# Changing a nanobody against a BON domain-containing protein

The target is a BON domain-containing protein from Rhodobacterales: MTKSRWHIARDGDTLTLSRLARARFDVSASTELPDGGRLAVAQQVRQDMWRALQTLRGFAPVVTVCRQGGVLHVTAGGQVDGPVAKAHVQAAIQGVLDDPTRRARWLRHANRGRAAA

The starting binder is a nanobody of 124 residues: QVQLQESGGGLVQAGGSLKLSCTASGLTSSAYSMGWFRQIARKKREFVASIFSNSSYPNYLDSVKGRFIISRDDAKNTLYLQMNSLKPEDTAVYYCAAREFIVTSYGMRIKNYWGQGTQVTVSS

The two are predicted to dock like this:
Amino acid sequence: MTKSRWHIARDGDTLTLSRLARARFDVSASTELPDGGRLAVAQQVRQDMWRALQTLRGFAPVVTVCRQGGVLHVTAGGQVDGPVAKAHVQAAIQGVLDDPTRRARWLRHANRGRAAA
Amino acid sequence: QVQLQESGGGLVQAGGSLKLSCTASGLTSSAYSMGWFRQIARKKREFVASIFSNSSYPNYLDSVKGRFIISRDDAKNTLYLQMNSLKPEDTAVYYCAAREFIVTSYGMRIKNYWGQGTQVTVSS
């Protein structure tokens, strides 16, 4: 019955969405996106990253979205328990971040209330 | 330690072109973005274009898409902004910017660096 708990922290221009209360990056990858809703971007990136890394045991996702003028800087990754092939995991995350179909969907979702009802 | 040196500004008639350059030194992070911002008189500095260190996806302000092209020459550590079909409303001081994103186990730090600015004036 209780919904899964995700932690949201806002500190100036940076929004952090994390599985655990203390956000930690053992693995990460980054990209930039056009400006849009920070929480919407974080939730969309988290969903796609979580799905892409479903088999990674002990993974606690973290997504940060920092607004830098008219651009969002996005770092996605998180905490992993135990030994991992770090390069492979980071390449998988980068692949999610660089996928043009996913990026287009994220932007449409993040801007839904700004361009249309 | 990080230094950004801009050049290429000037006066140009509407419809003309300019190419801005920014030479960077001292960047140490593999996760950084470089870009251009502009300040129109009496307004806040606004984003124009950027490119992330390992991305093929430049970002543009909507009003400059199709007219401005950002590019990077990694061998020369130089960022370019080719500005075509210039309009009087493009008149501004243009700033090169670099942002290093330093990710640690316990957080993320952002270091921002700015150039001195170069004036672009587009006459009607």

The site lies mainly on the target's strands, around Ser30 to Glu32 and Cys66 to Thr75, with loop residue Phe25 and helical Asp98 and Arg103 at its edges. The nanobody meets it with all three CDR loops and part of its framework. Numbering is sequential along each chain and follows no antibody scheme.

All structures and binding outcomes here are computed, with no experiment behind them. Each step changes the best design so far, called the reference, and is compared with it.

Step 1. F52Y in CDR2 and R99S in CDR3 are together predicted to bind worse. In the reference, the binder's Phe52 lies against the target's Ser30, Thr31 and Glu32, while its Arg99 rests on the target's Gln68. One change adds a hydroxyl to the ring and the other removes a long, charged side chain. The variant cannot be placed with confidence, and either change could be responsible.

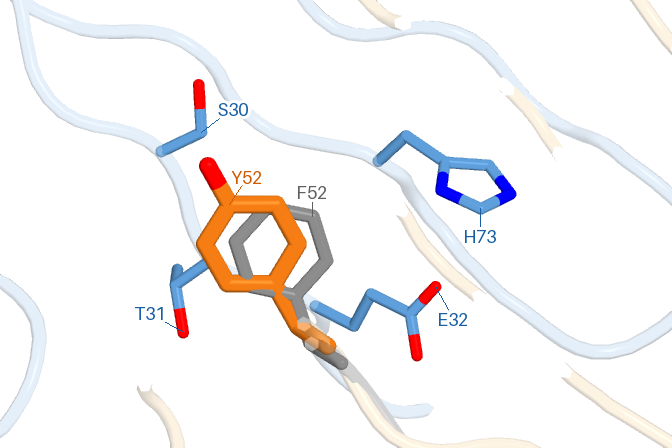
F52Y near the target's Ser30, Thr31, Glu32 and His73, with the old side chain gray, the new one orange and target residues blue. Here and below, any dashes link polar atoms that lie close in one sampled model; the text follows the consensus of the predictions, so the two can differ.

Step 2. S50T, in CDR2, is disfavored by the calculation. The binder's Ser50 forms a hydrogen bond with the target's Glu32. Threonine keeps the hydroxyl but adds a methyl group, and the model no longer finds a reliable binding position. The branch may be awkward to accommodate here.

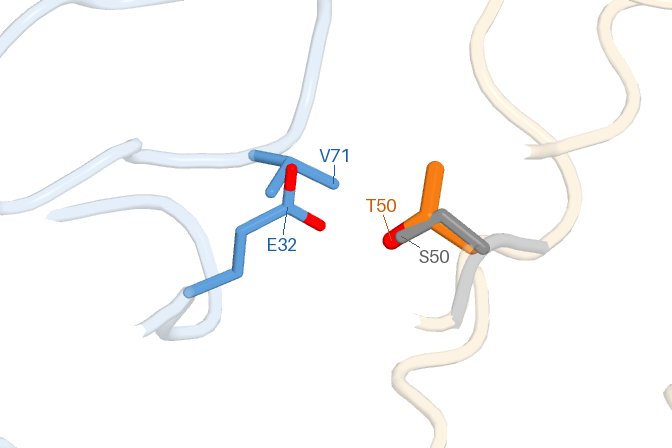
S50T laid onto the earlier design's pose, beside the target's Glu32 and Val71.

Step 3. With F52I, the nanobody is predicted to bind worse, and its placement on the target is uncertain. Isoleucine is hydrophobic like phenylalanine, but a branched chain probably cannot cover the target's strand from Ser30 to Glu32 as a flat ring does. The starting design remains the reference.

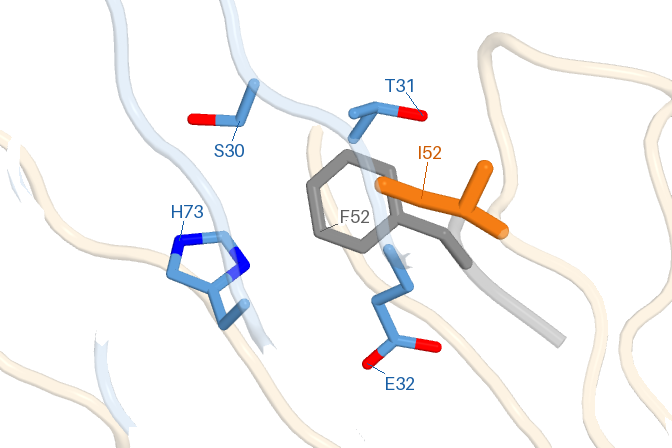
F52I with the target's Ser30, Thr31, Glu32 and His73.

Step 4. The calculation favors M108P, in CDR3. The binder's Met108 only grazes the target's Thr64 and Thr75, whereas proline settles against Thr64. The binder's Val103 also gains contact with Thr75, and its Arg99 leaves the target's Gln68 for a salt bridge with Glu32. Proline restricts the backbone, so it may hold the loop in a shape that suits these strands. This becomes the reference.

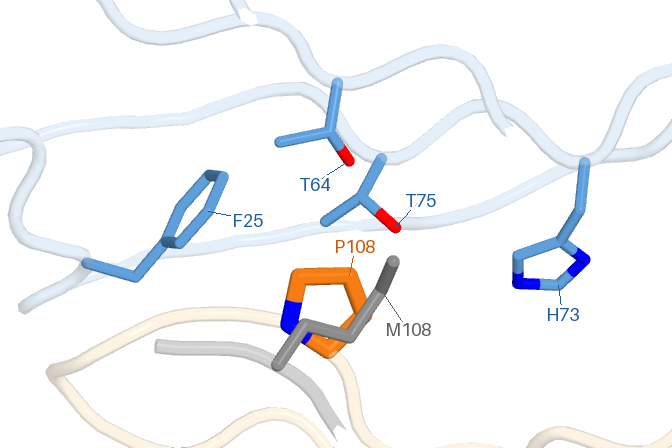
M108P among the target's Phe25, Thr64, His73 and Thr75.

Step 5. F101I and I102Y, neighbors in CDR3, are jointly predicted to bind far better. The binder's Ile101 sits against the target's His73, as Phe101 did, and position 102 makes no lasting target contact before or after. The binder's Arg99 trades its salt bridge for packing on His73, while its Phe52 loses touch with that histidine. These contacts do not explain so large a gain, and neither change can be credited alone. Both are carried forward.

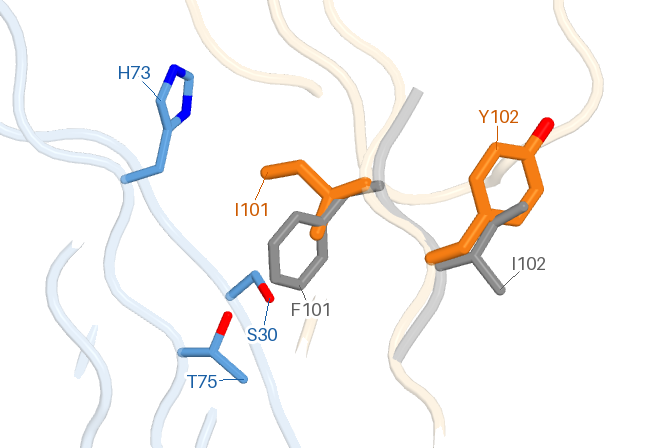
F101I and I102Y near the target's Ser30, His73 and Thr75.

Step 6. Y57L in CDR2, paired with P108K, is strongly disfavored. The binder's Tyr57 lies on the target's Pro100 and Arg103, and leucine shifts to Asp98 and Pro100. Lys108 replaces proline's packing on the target's Thr64 and Thr75 with hydrogen bonds to both and to His73, and the binder's Arg99 regains its salt bridge. The added polar contacts may not repay the loss of a rigid proline or an aromatic ring, though this pair cannot separate the two.

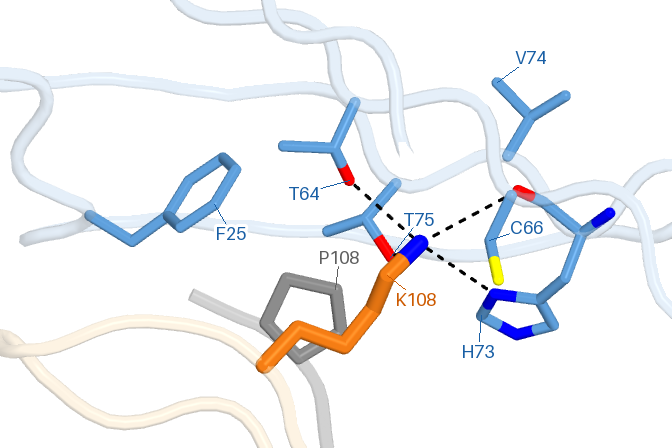
P108K with the target's Thr64, Cys66, His73 and Thr75.

Step 7. Combining S33Y in CDR1 with Y57I gives a design predicted to bind far worse. In the reference, the binder's Ser33 is hydrogen-bonded to the target's Glu32, and its Tyr57 rests on the target's Pro100 and Arg103. No dependable model of the new complex emerges. A large ring might crowd Glu32, but losing the ring at binder position 57 could matter too.

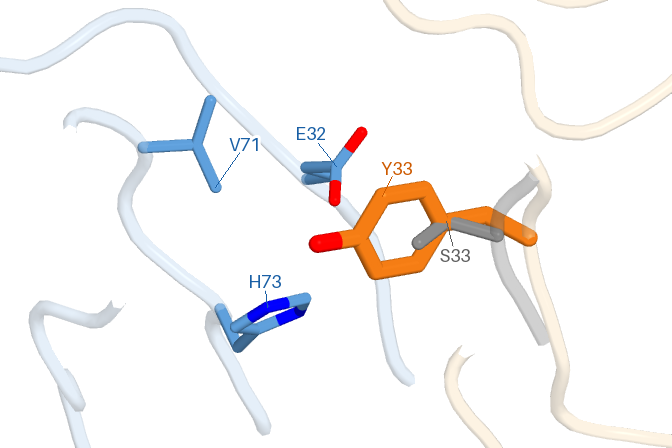
S33Y laid onto the earlier design's pose, near the target's Glu32, Val71 and His73.

Step 8. S50R is strongly disfavored by the calculation. Arginine might seem a natural partner for the target's Glu32, to which the binder's Ser50 is hydrogen-bonded, yet the variant has no convincing placement. Taken with step 2, this suggests that small size matters more here than complementary charge.

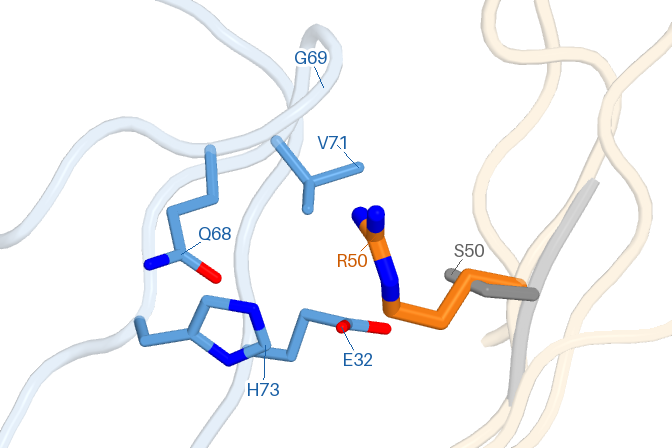
S50R laid onto the earlier design's pose, among the target's Glu32, Gln68, Val71 and His73.

Step 9. I110F, in CDR3, is predicted to bind better. Both side chains touch the target's Cys66, Gln68 and His73, but a broad ring plausibly covers them more fully. The binder's Phe52 and Pro108 now reach His73 too, and its Arg99 moves from that histidine back to the salt bridge with Glu32. The binder's Ser50 loses its hydrogen bond. Phe110 joins the reference.

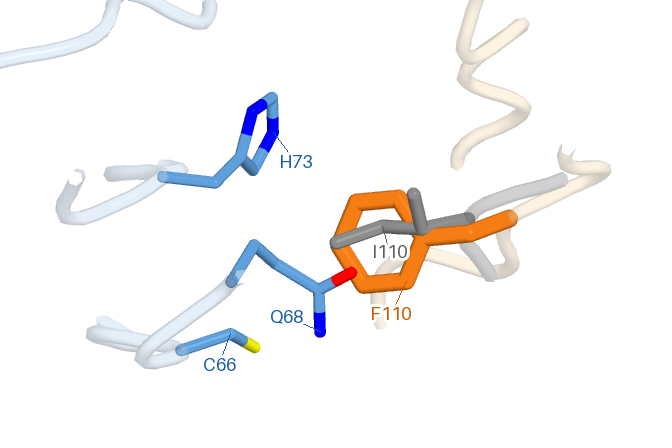
I110F against the target's Cys66, Gln68 and His73.

Step 10. The calculation disfavors P108A together with F110L. Of proline's target partners, Thr64, His73 and Thr75, alanine keeps only Thr75, and the binder's Leu110 loses contact with the target's Gln68. The binder's Ser50 and Asn59 gain hydrogen bonds to Glu32, but its Arg99 gives up the salt bridge. Thinner packing is a likely cost, though how it divides between the changes is unclear.

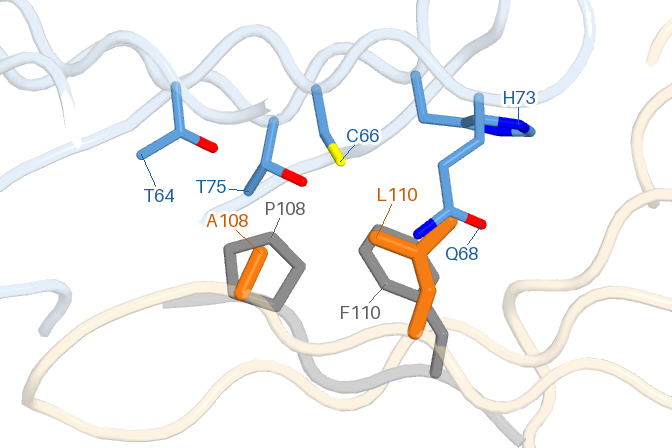
P108A and F110L with the target's Thr64, Cys66, Gln68, His73 and Thr75.

Step 11. S30D and Y32N, both in the binder's CDR1, are favored as a pair. Neither position holds a steady contact with the target before or after, and the only new contact is between the binder's Tyr57 and the target's Asp98. Any benefit is probably indirect, perhaps through the shape of the loop. Both changes enter the reference.

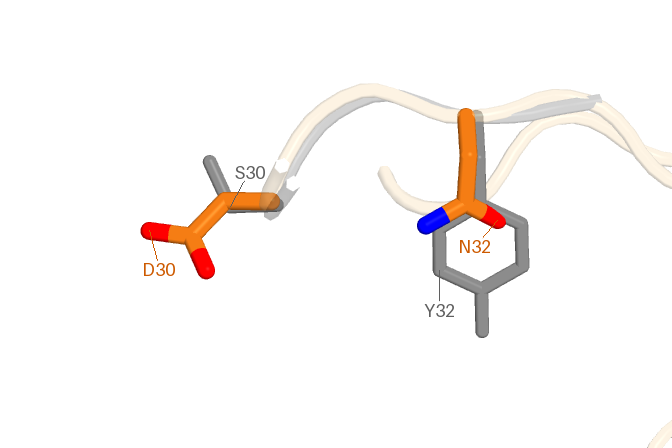
S30D and Y32N, with no target residue close enough to be drawn.

Step 12. A design carrying S50T and P108S is predicted to bind far worse. The binder's Ser50 by now only brushes the target's Glu32 and Val71, and threonine restores a hydrogen bond to Glu32. Serine at binder position 108, however, hardly reaches the target's Thr75, where proline covered Thr64, His73 and Thr75. That lost packing may contribute, but S50T was also disfavored alone.

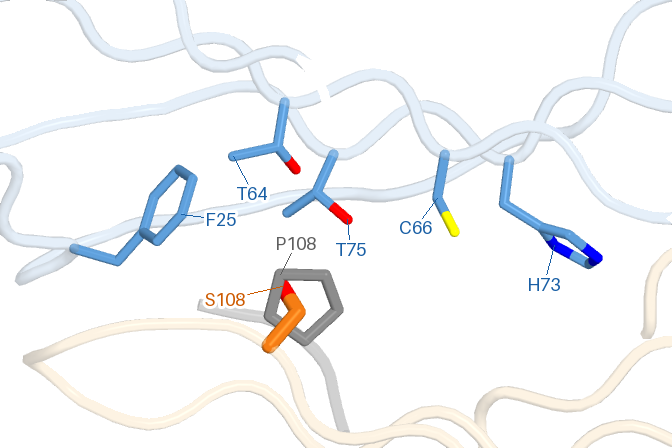
P108S near the target's Thr64, His73 and Thr75.

Step 13. S33T, made alongside T104Y in CDR3, is predicted to bind better. The binder's Thr33 keeps serine's hydrogen bond to the target's Glu32 and also packs against it, as an extra methyl group would allow. Its Tyr104, like the threonine before it, only skims the target's Phe25, and its Tyr57 loses contact with the target's Pro100. The closer fit at Glu32 is a plausible explanation, but neither change is tested alone. Both are kept.

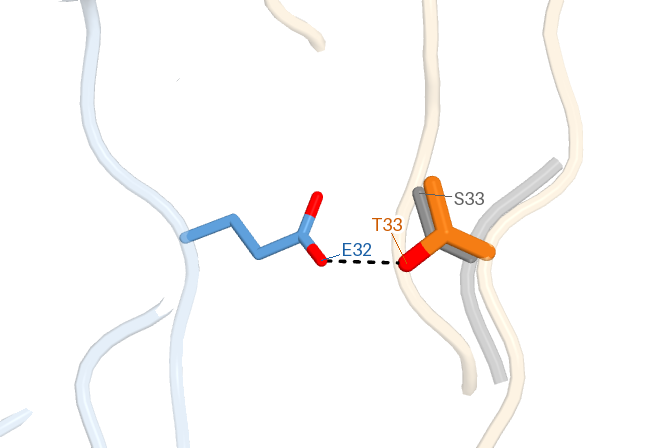
S33T beside the target's Glu32.

Step 14. F52T is strongly disfavored. The binder's Phe52 spans the target's Ser30, Thr31, Glu32 and His73, while threonine reaches only Glu32. As with isoleucine, a smaller, branched side chain seems a poor substitute for the ring, which here bridges neighboring strands.

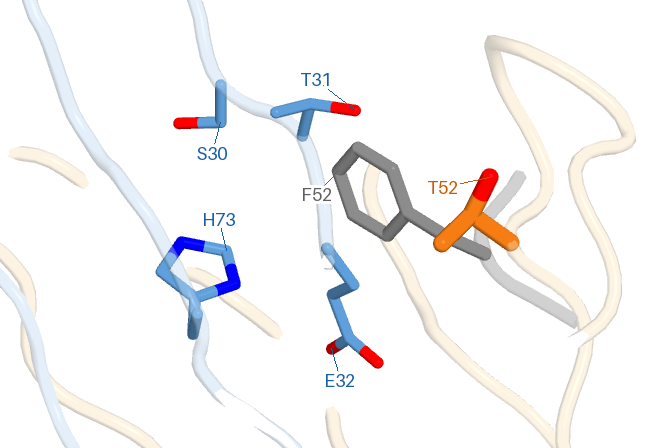
F52T with the target's Ser30, Thr31, Glu32 and His73.

Step 15. On its own, F110L is predicted to bind far worse. Leucine still touches the target's Cys66, Gln68 and His73, and only a few contacts shift elsewhere, so the identity of the partners does not explain the drop. Since phenylalanine also outranks isoleucine here, the patch appears to prefer a flat aromatic surface.

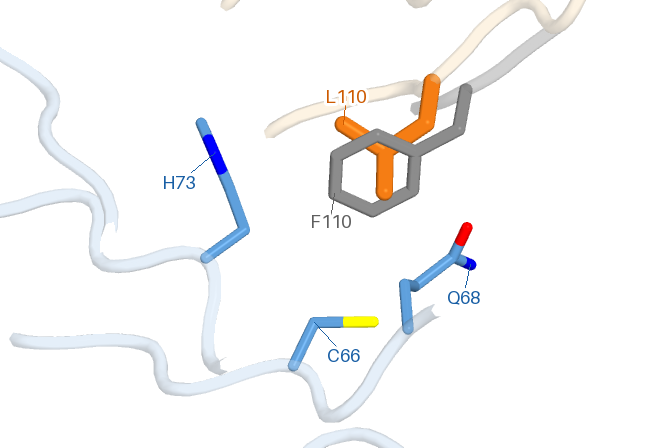
F110L against the target's Cys66, Gln68 and His73.

Step 16. Y57L, this time alone, is disfavored by the calculation. Leucine preserves the packing on the target's Asp98 and Arg103, but has no hydroxyl to replace tyrosine's hydrogen bond to the Asp98 backbone. The binder's framework Phe47 also loses contact with the target's Gly69. Tyrosine probably suits this edge because it can both pack and hydrogen-bond.

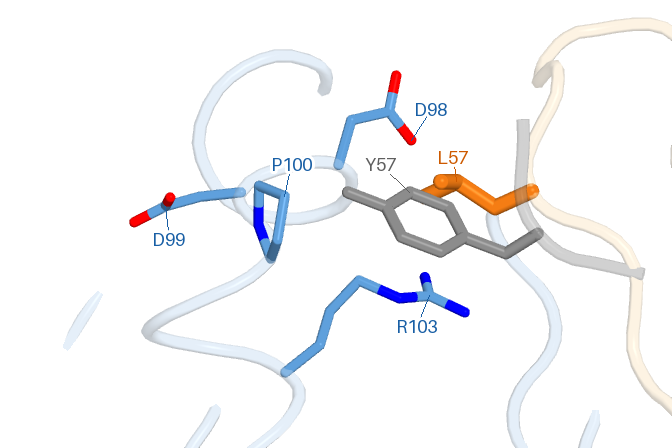
Y57L near the target's Asp98, Asp99, Pro100 and Arg103.

Step 17. With P108R, the design is predicted to bind far worse. Proline's packing on the target's Thr64 gives way to a hydrogen bond from arginine to the target's Thr14, outside the main site. The binder's Val103 picks up the target's Phe25, and its Tyr106 picks up Arg22 and Ala23. This suggests that CDR3 shifts without the proline, and that the new contacts do not compensate.

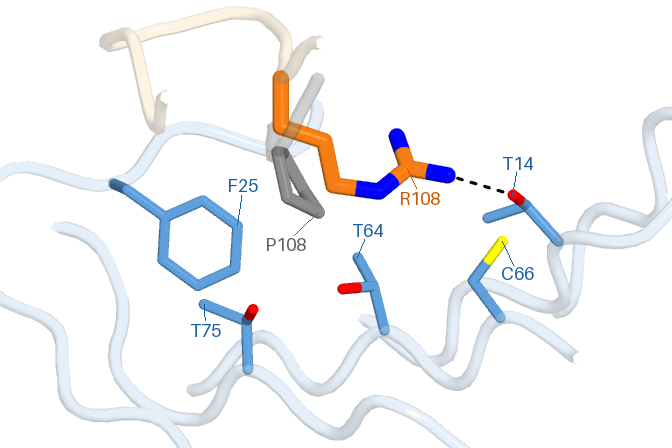
P108R with the target's Thr14, Phe25, Thr64 and Thr75.

The best design overall comes from step 13 and carries S30D, Y32N, S33T, F101I, I102Y, T104Y, P108 in place of methionine, and I110F. It has a confidently modelled interface and is predicted to bind far better than the starting nanobody.

Its sequence is: QVQLQESGGGLVQAGGSLKLSCTASGLTSDANTMGWFRQIARKKREFVASIFSNSSYPNYLDSVKGRFIISRDDAKNTLYLQMNSLKPEDTAVYYCAAREIYVYSYGPRFKNYWGQGTQVTVSS

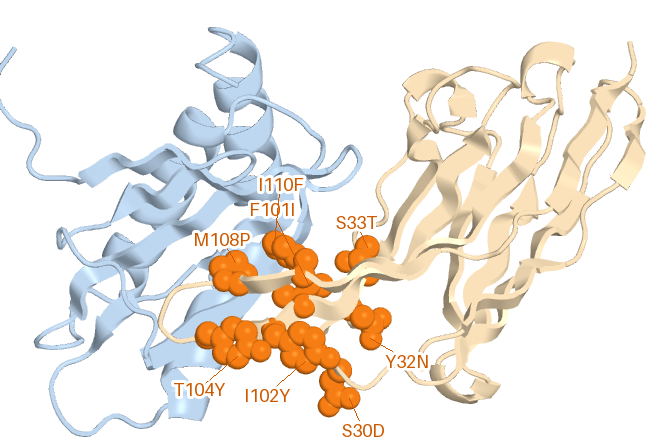
The whole final complex, with the target pale blue, the binder pale orange and the side chains that differ from the start as orange spheres.

For this target, the predictions favor close packing across the exposed strands. The clearest preferences are for aromatic rings on the binder: Phe52 over the target's Ser30 to Glu32 and His73, and Phe110 over Cys66, Gln68 and His73. The binder's Pro108 is favored beside the target's Thr64, and its Tyr57 at the target's Asp98 and Arg103.

The target's Glu32 is the polar anchor, met by the binder's Thr33 and Arg99, with a small serine preferred nearby at binder position 50. The binder's Ile101 on His73, Val103 on Thr75 and Phe47 on the Gly69 to Val71 turn round out the packing, while its Ser105 forms a backbone hydrogen bond with the target's Phe25. These last contacts are not tested individually, and the changes at binder positions 30, 32, 33, 101, 102 and 104 are supported only as pairs.

The calculations argue against replacing the rings at binder positions 52, 57 and 110 with non-aromatic side chains, enlarging Ser50, or giving up Pro108. Extra hydrogen bonds do not rescue the variants that lose this proline.